# Shaping a nanobody against a SUKH-3 immunity protein

An isoleucine on a helix, with four nanobody side chains gathered around it, marks our site on the target, the SUKH-3 immunity protein of a toxin-antitoxin system.

Target sequence: MSRLAQHLARIDVLRVRAFPHQRTEEADVVSGPGYHLAELARSEGFWGDDGTARAGLGEEYEAECGALSTLLSARWGEPQLLGMGGALIRGTEGEEIPEPWRELSGTTPYVELWRAEERWIAVAVTQRGPELPLQLLAAVTVNDPP

Starting nanobody: EVQLVESGGGLVQPGGSLTLSCAASGSIFPPRLMAWYRQAPGKKRELVAGIDVGGWPFYMDSVKGRFTISRDNAKNSVYLQMNSLRAEDTAVYYCAAVEVAPSGRATLYWGQGTLVTVSS

The two are predicted to dock like this:
Amino acid sequence: MSRLAQHLARIDVLRVRAFPHQRTEEADVVSGPGYHLAELARSEGFWGDDGTARAGLGEEYEAECGALSTLLSARWGEPQLLGMGGALIRGTEGEEIPEPWRELSGTTPYVELWRAEERWIAVAVTQRGPELPLQLLAAVTVNDPP
Amino acid sequence: EVQLVESGGGLVQPGGSLTLSCAASGSIFPPRLMAWYRQAPGKKRELVAGIDVGGWPFYMDSVKGRFTISRDNAKNSVYLQMNSLRAEDTAVYYCAAVEVAPSGRATLYWGQGTLVTVSS
Repeated sequence: MSRLAQHLARIDVLRVRAFPHQRTEEADVVSGPGYHLAELARSEGFWGDDGTARAGLGEEYEAECGALSTLLSARWGEPQLLGMGGALIRGTEGEEIPEPWRELSGTTPYVELWRAEERWIAVAVTQRGPELPLQLLAAVTVNDPP
Repeated sequence: EVQLVESGGGLVQPGGSLTLSCAASGSIFPPRLMAWYRQAPGKKRELVAGIDVGGWPFYMDSVKGRFTISRDNAKNSVYLQMNSLRAEDTAVYYCAAVEVAPSGRATLYWGQGTLVTVSS
């Protein structure tokens, strides 16, 4: 099964999986009330990198995200591009930002967003810090974008 | 440590225009988010507009269509083009920058402010 087929299969499972009442963590999935947040891919970290490895892997992760976006768009239509900066700053001002949007706001400037029946699907390439791994994340949630 | 320097404030007539500028220094990388806040006399400081490192802007409702935020990541600078200015836009305008640590902790950095007065 190709990597893209595996990503789609993972999202399809999460589209129908019940949401737990409390935050739960599996190896590749964090879930809670109204959301699942899955790590579809993860790079190594960039300790001691002069920027070269990060730039190359960044391009690879963006390409994989783009390919996934194309497949999702074939099913659910063109995505909305949702900027996360508003959520980020509202959170710093003390507003409660629902998951998964709070987490995404801290790790990516924007997400691609689809409405898939009763649930939102979001994907993004994220990174928590310059020396930390890149991640390809997918969120499946009933919580409205903030 | 990020340091912010605003410029471009001044006196302008209603209906006029101004461009505010803010340069960030003390960091090798562009801040995750740059924003403009304002504080009118006797009021709380409020967000006006912000823009992410990727160029994605957002605005408070009262300035949509009149103000445009932009940024130049190579210069670590953010700009606010203010058109169709009204008396209620009179305020000290503050540049802000947000950095997010790997822990998820956000840190805000503030400039010293630049005064905009809209008056006949």

Nothing here is measured in a lab: a model computes the structures and judges the effect of every swap.

## R to Y at position 32

What happens if this CDR1 arginine becomes tyrosine?

Prediction: The modelled interface deteriorates sharply. Binder R32 rests on target L88 and hydrogen-bonds to the backbone of target S105 and T108. The tyrosine design cannot be placed reliably, so its contacts are unknown. R32 stays.

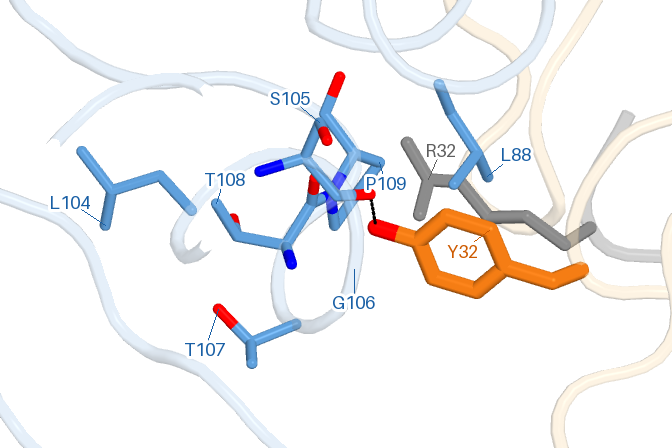
R to Y at position 32 near target L88, S105 and T108, with the old side chain gray, the new one orange and target residues blue. Each close-up shows one of several predicted models, with close polar atoms joined by dashes; the text counts only contacts that most of the models share.

## F to N at position 58

How does asparagine fare in place of this CDR2 ring?

Prediction: The modelled interaction gets weaker. Binder F58 covers target G85, G86 and I89, whereas asparagine only grazes the glycines. Glycines leave a flat surface, which probably suits a ring. We keep F58.

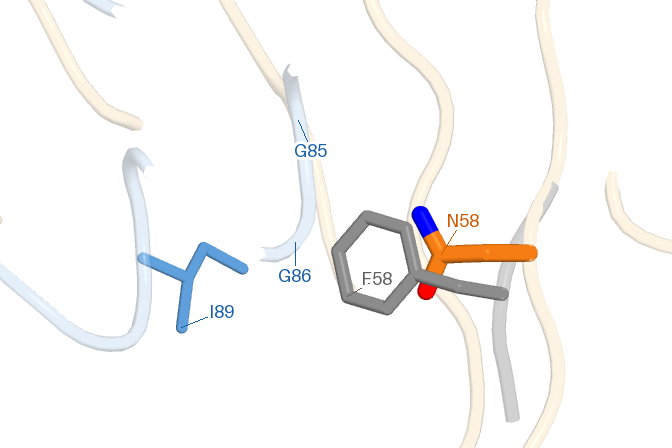
F to N at position 58, beside target G85, G86 and I89.

## A to R at position 106

What if this CDR3 alanine grows into arginine?

Prediction: The modelled interface improves greatly. Alanine hardly reaches target T92. Arginine lies against target L88 and T92, and hydrogen-bonds to target S105 and the backbone of target R102. These gains apparently outweigh the like charges of the two arginines. The swap carries forward.

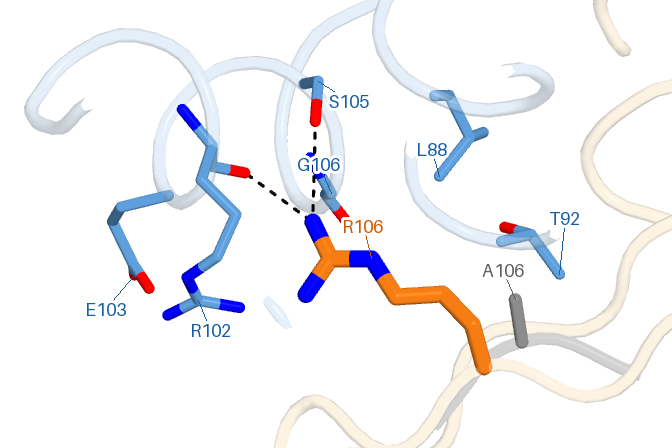
A to R at position 106, among target L88, T92, R102 and S105.

## D to H at position 52

Suppose this CDR2 aspartate becomes histidine: what follows?

Prediction: The modelled interaction gets stronger. Aspartate contacts target P109, while histidine reaches T108 too. Binder R32 also trades its bonds to the target backbone at S105 and T108 for one at R128. A compact, mostly neutral ring may suit this spot. H52 joins the best design so far.

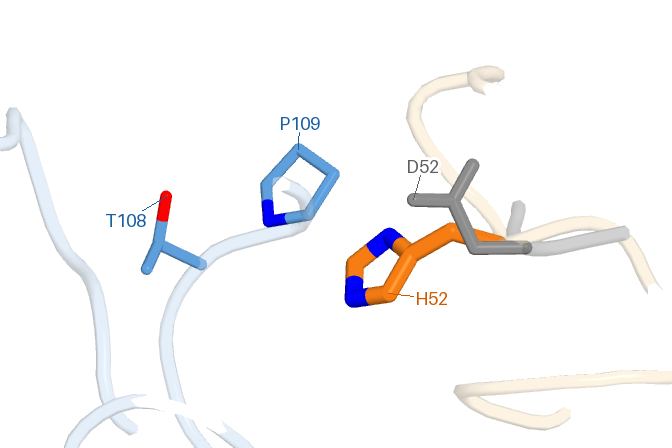
D to H at position 52, beside target T108 and P109.

## R to Y at position 32, W to Y at position 56

What do tyrosines in CDR1 and CDR2 do together?

Prediction: The pair is predicted to be beneficial. Binder R32's bonds to the target backbone at G106 and R128 give way to a ring that sits on target L88, G106 and T107 and bonds to the backbone of T108. Binder Y56 keeps tryptophan's contact with target Y110 but exchanges L81 and G83 for P109.

This design alone cannot divide the credit, though the earlier setback with Y32 suggests that its surroundings matter. Both swaps carry forward.

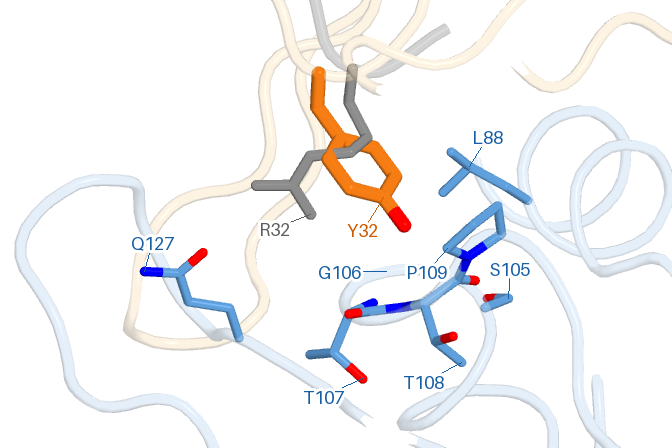
R to Y at position 32, near target L88, G106, T107 and T108.

## Y to R at position 32, R to P at position 106

What if arginine returns to CDR1 while proline enters CDR3?

Prediction: The modelled interaction gets much weaker. Binder R32 regains its bonds to the target backbone at G106 and R128, but the ring's packing is gone. Binder P106 retains only target T92, and its side chain cannot hydrogen-bond. Either loss may contribute, and neither swap is kept.

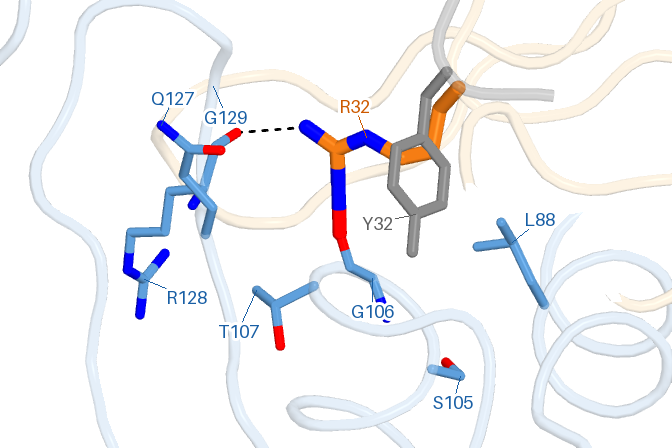
Y to R at position 32, near target L88, G106 and R128.

## P to D at position 102, R to V at position 106

How does CDR3 respond to aspartate and valine together?

Prediction: The pair is predicted to be strongly deleterious. In the best design so far, binder P102 touches target L132, and its backbone bonds to target R128. With this proline and binder R106 replaced, the model finds no dependable arrangement, leaving no new contacts to interpret. Both swaps are dropped.

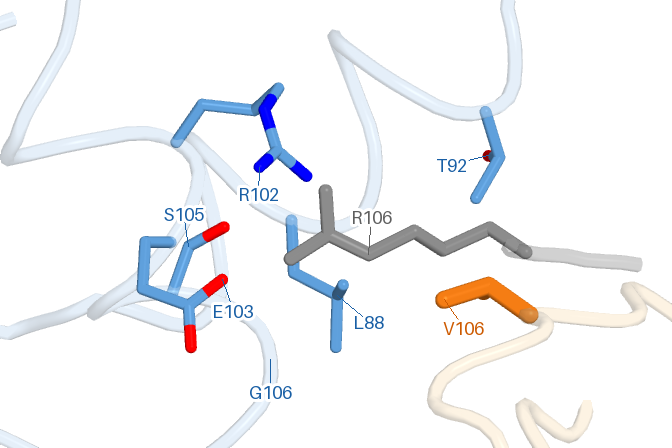
R to V at position 106, with target L88, T92, R102 and S105.

## Y to L at position 56, R to V at position 106

What comes of two smaller, aliphatic side chains?

Prediction: The modelled interface deteriorates markedly. Binder L56 holds target Y110 but loses P109. Binder V106 touches only target T92, without arginine's hydrogen bonds. A new bond from binder Y32 to the backbone of target S105 apparently cannot compensate. The design is set aside.

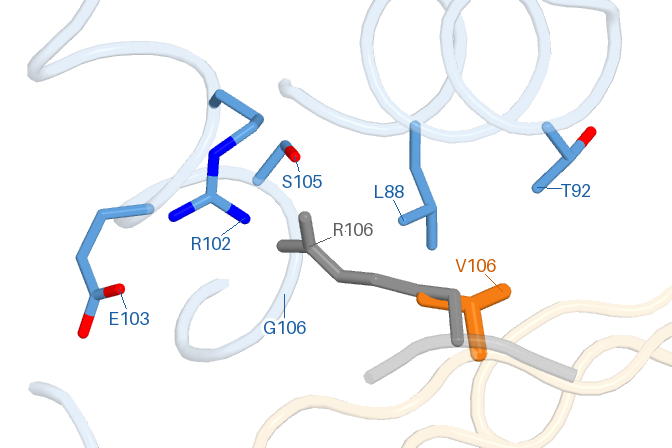
R to V at position 106, facing target L88, T92, R102 and S105.

## Y to I at position 56, L to Y at position 108

And if CDR2 gives up a tyrosine while CDR3 acquires one?

Prediction: A much weaker modelled interaction results. Beforehand, binder Y56 lies on target P109 and Y110, and binder L108 skims target T92 and E93. The new design's placement is too uncertain to blame either swap, and both are discarded.

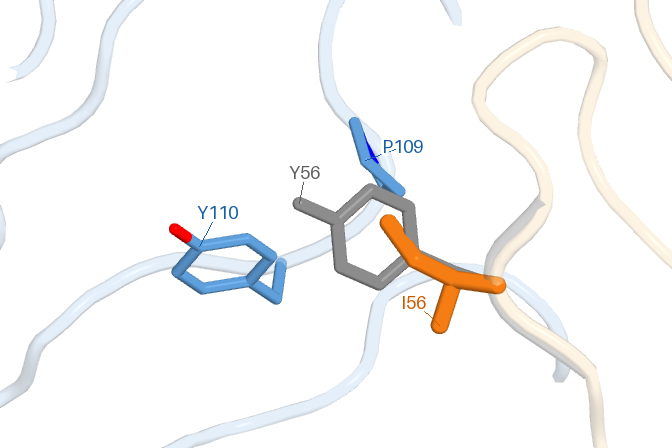
Y to I at position 56, overlaid on the earlier design's pose beside target P109 and Y110.

## Y to R at position 32

What does restoring this arginine do by itself?

Prediction: The swap is predicted to be deleterious. Arginine touches target L88 and bonds to the target backbone at G106 and R128, but lacks tyrosine's packing against G106 and T107 and its bond to T108. This isolates position 32: tyrosine is favored here, unlike in the starting nanobody, and it stays.

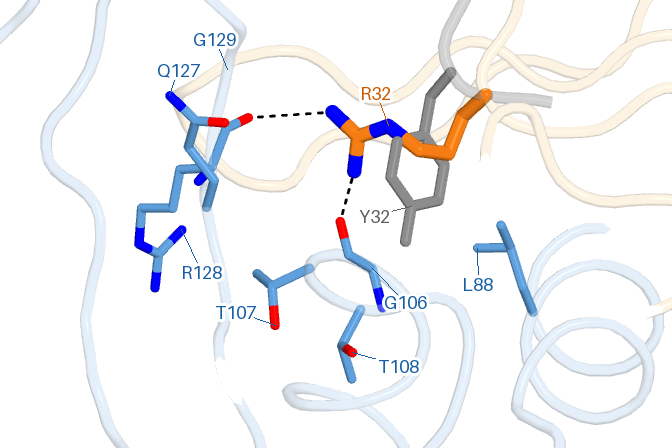
Y to R at position 32, among target L88, G106, T108 and R128.

## Y to I at position 32, V to Y at position 100

What if the ring leaves CDR1 and another appears in CDR3?

Prediction: The modelled interface deteriorates severely. Binder I32 keeps only target L88. Binder Y100 reaches target R128, G129 and P130 instead of valine's partner, G106, while binder P102 loses its contacts with target R128 and L132. The new ring may displace its own loop, but the two effects are not separated. Neither swap stays.

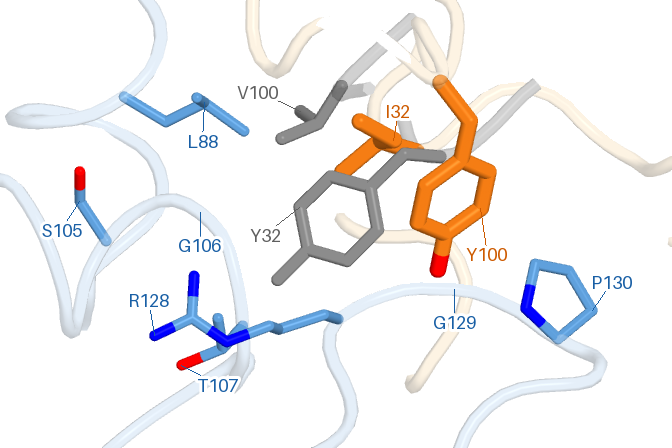
Y to I at position 32 and V to Y at position 100, with target L88, G106, R128 and P130.

## L to H at position 108

How does histidine compare with this CDR3 leucine?

Prediction: The modelled interaction gets far weaker. Leucine merely brushes target T92 and E93, whereas histidine hydrogen-bonds to T92. The contacts do not explain the outcome, so an added bond is no guarantee. Binder L108 remains.

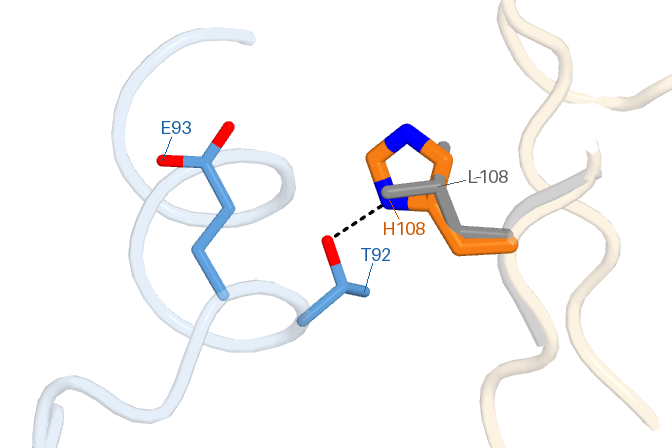
L to H at position 108, beside target T92 and E93.

## L to V at position 33

What does one carbon fewer do at this CDR1 position?

Prediction: Valine is predicted to be highly deleterious. It keeps leucine's contacts with target L88 and I89 and adds G85. Despite some other gains, binder F29 loses target E131, and binder P102 loses target R128 and L132. Perhaps the shorter side chain tilts the nanobody away from that loop. We retain L33.

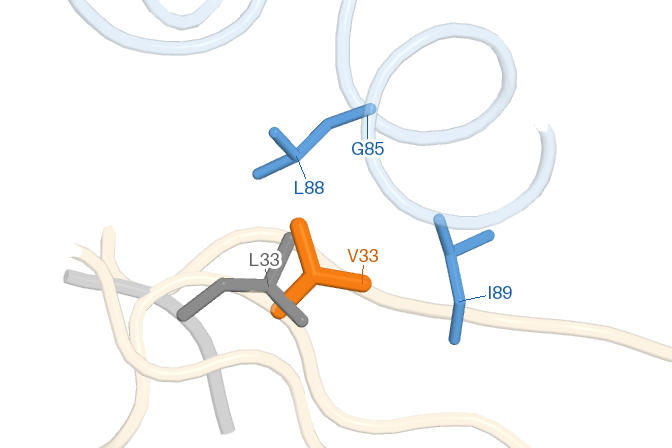
L to V at position 33, against target G85, L88 and I89.

## H to Y at position 52

What happens with tyrosine's larger ring here?

Prediction: The modelled interface deteriorates greatly. Both rings meet target P109, and tyrosine adds a bond to the backbone of target G85. Its bulk might be awkward, but the contacts show no cause. H52 stays.

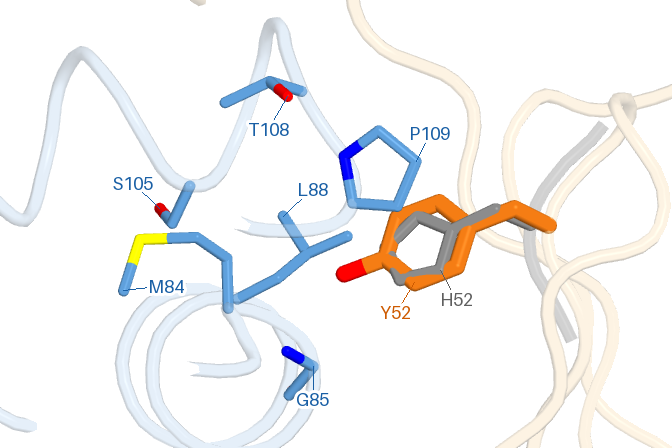
H to Y at position 52, near target G85, T108 and P109.

## H to D at position 52

What if the original aspartate comes back?

Prediction: The modelled interaction weakens sharply. Both residues touch target P109, so contacts offer little explanation. Burying a negative charge may be costly, which also fits histidine's earlier gain. Histidine is kept.

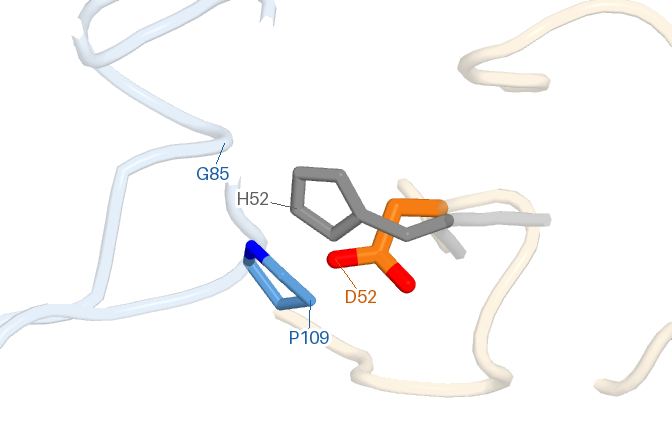
H to D at position 52, beside target G85 and P109.

## What does this target want?

The best design overall carries R to Y at position 32, D to H at position 52, W to Y at position 56 and A to R at position 106. Its interface is confidently modelled and predicted to be far better than the starting one.

Final sequence: EVQLVESGGGLVQPGGSLTLSCAASGSIFPPYLMAWYRQAPGKKRELVAGIHVGGYPFYMDSVKGRFTISRDNAKNSVYLQMNSLRAEDTAVYYCAAVEVAPSGRRTLYWGQGTLVTVSS

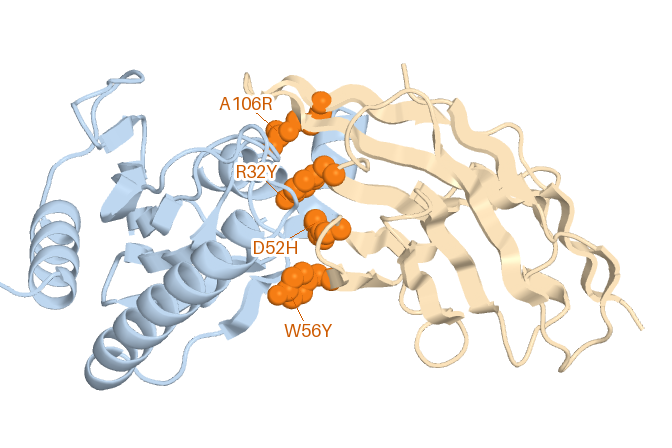
The whole final complex, with the target pale blue, the binder pale orange and the changed side chains as orange spheres.

The predictions favor hydrophobic cover over the target helix bearing L88 and I89. Binder L33 and F58 provide it, alongside the unvaried Y37, L47 and V98. They also favor arginine at binder position 106, long enough both to pack and to hydrogen-bond, and histidine at 52, against target P109. With the other three swaps present, they prefer tyrosine at 32. Binder Y56 covers target P109 and Y110, and binder P102 reaches the target's R128 loop, although neither position is tested alone.

The predictions disfavor asparagine at binder position 58, valine at 33, aspartate or tyrosine at 52, histidine at 108, and designs with a short side chain at 106.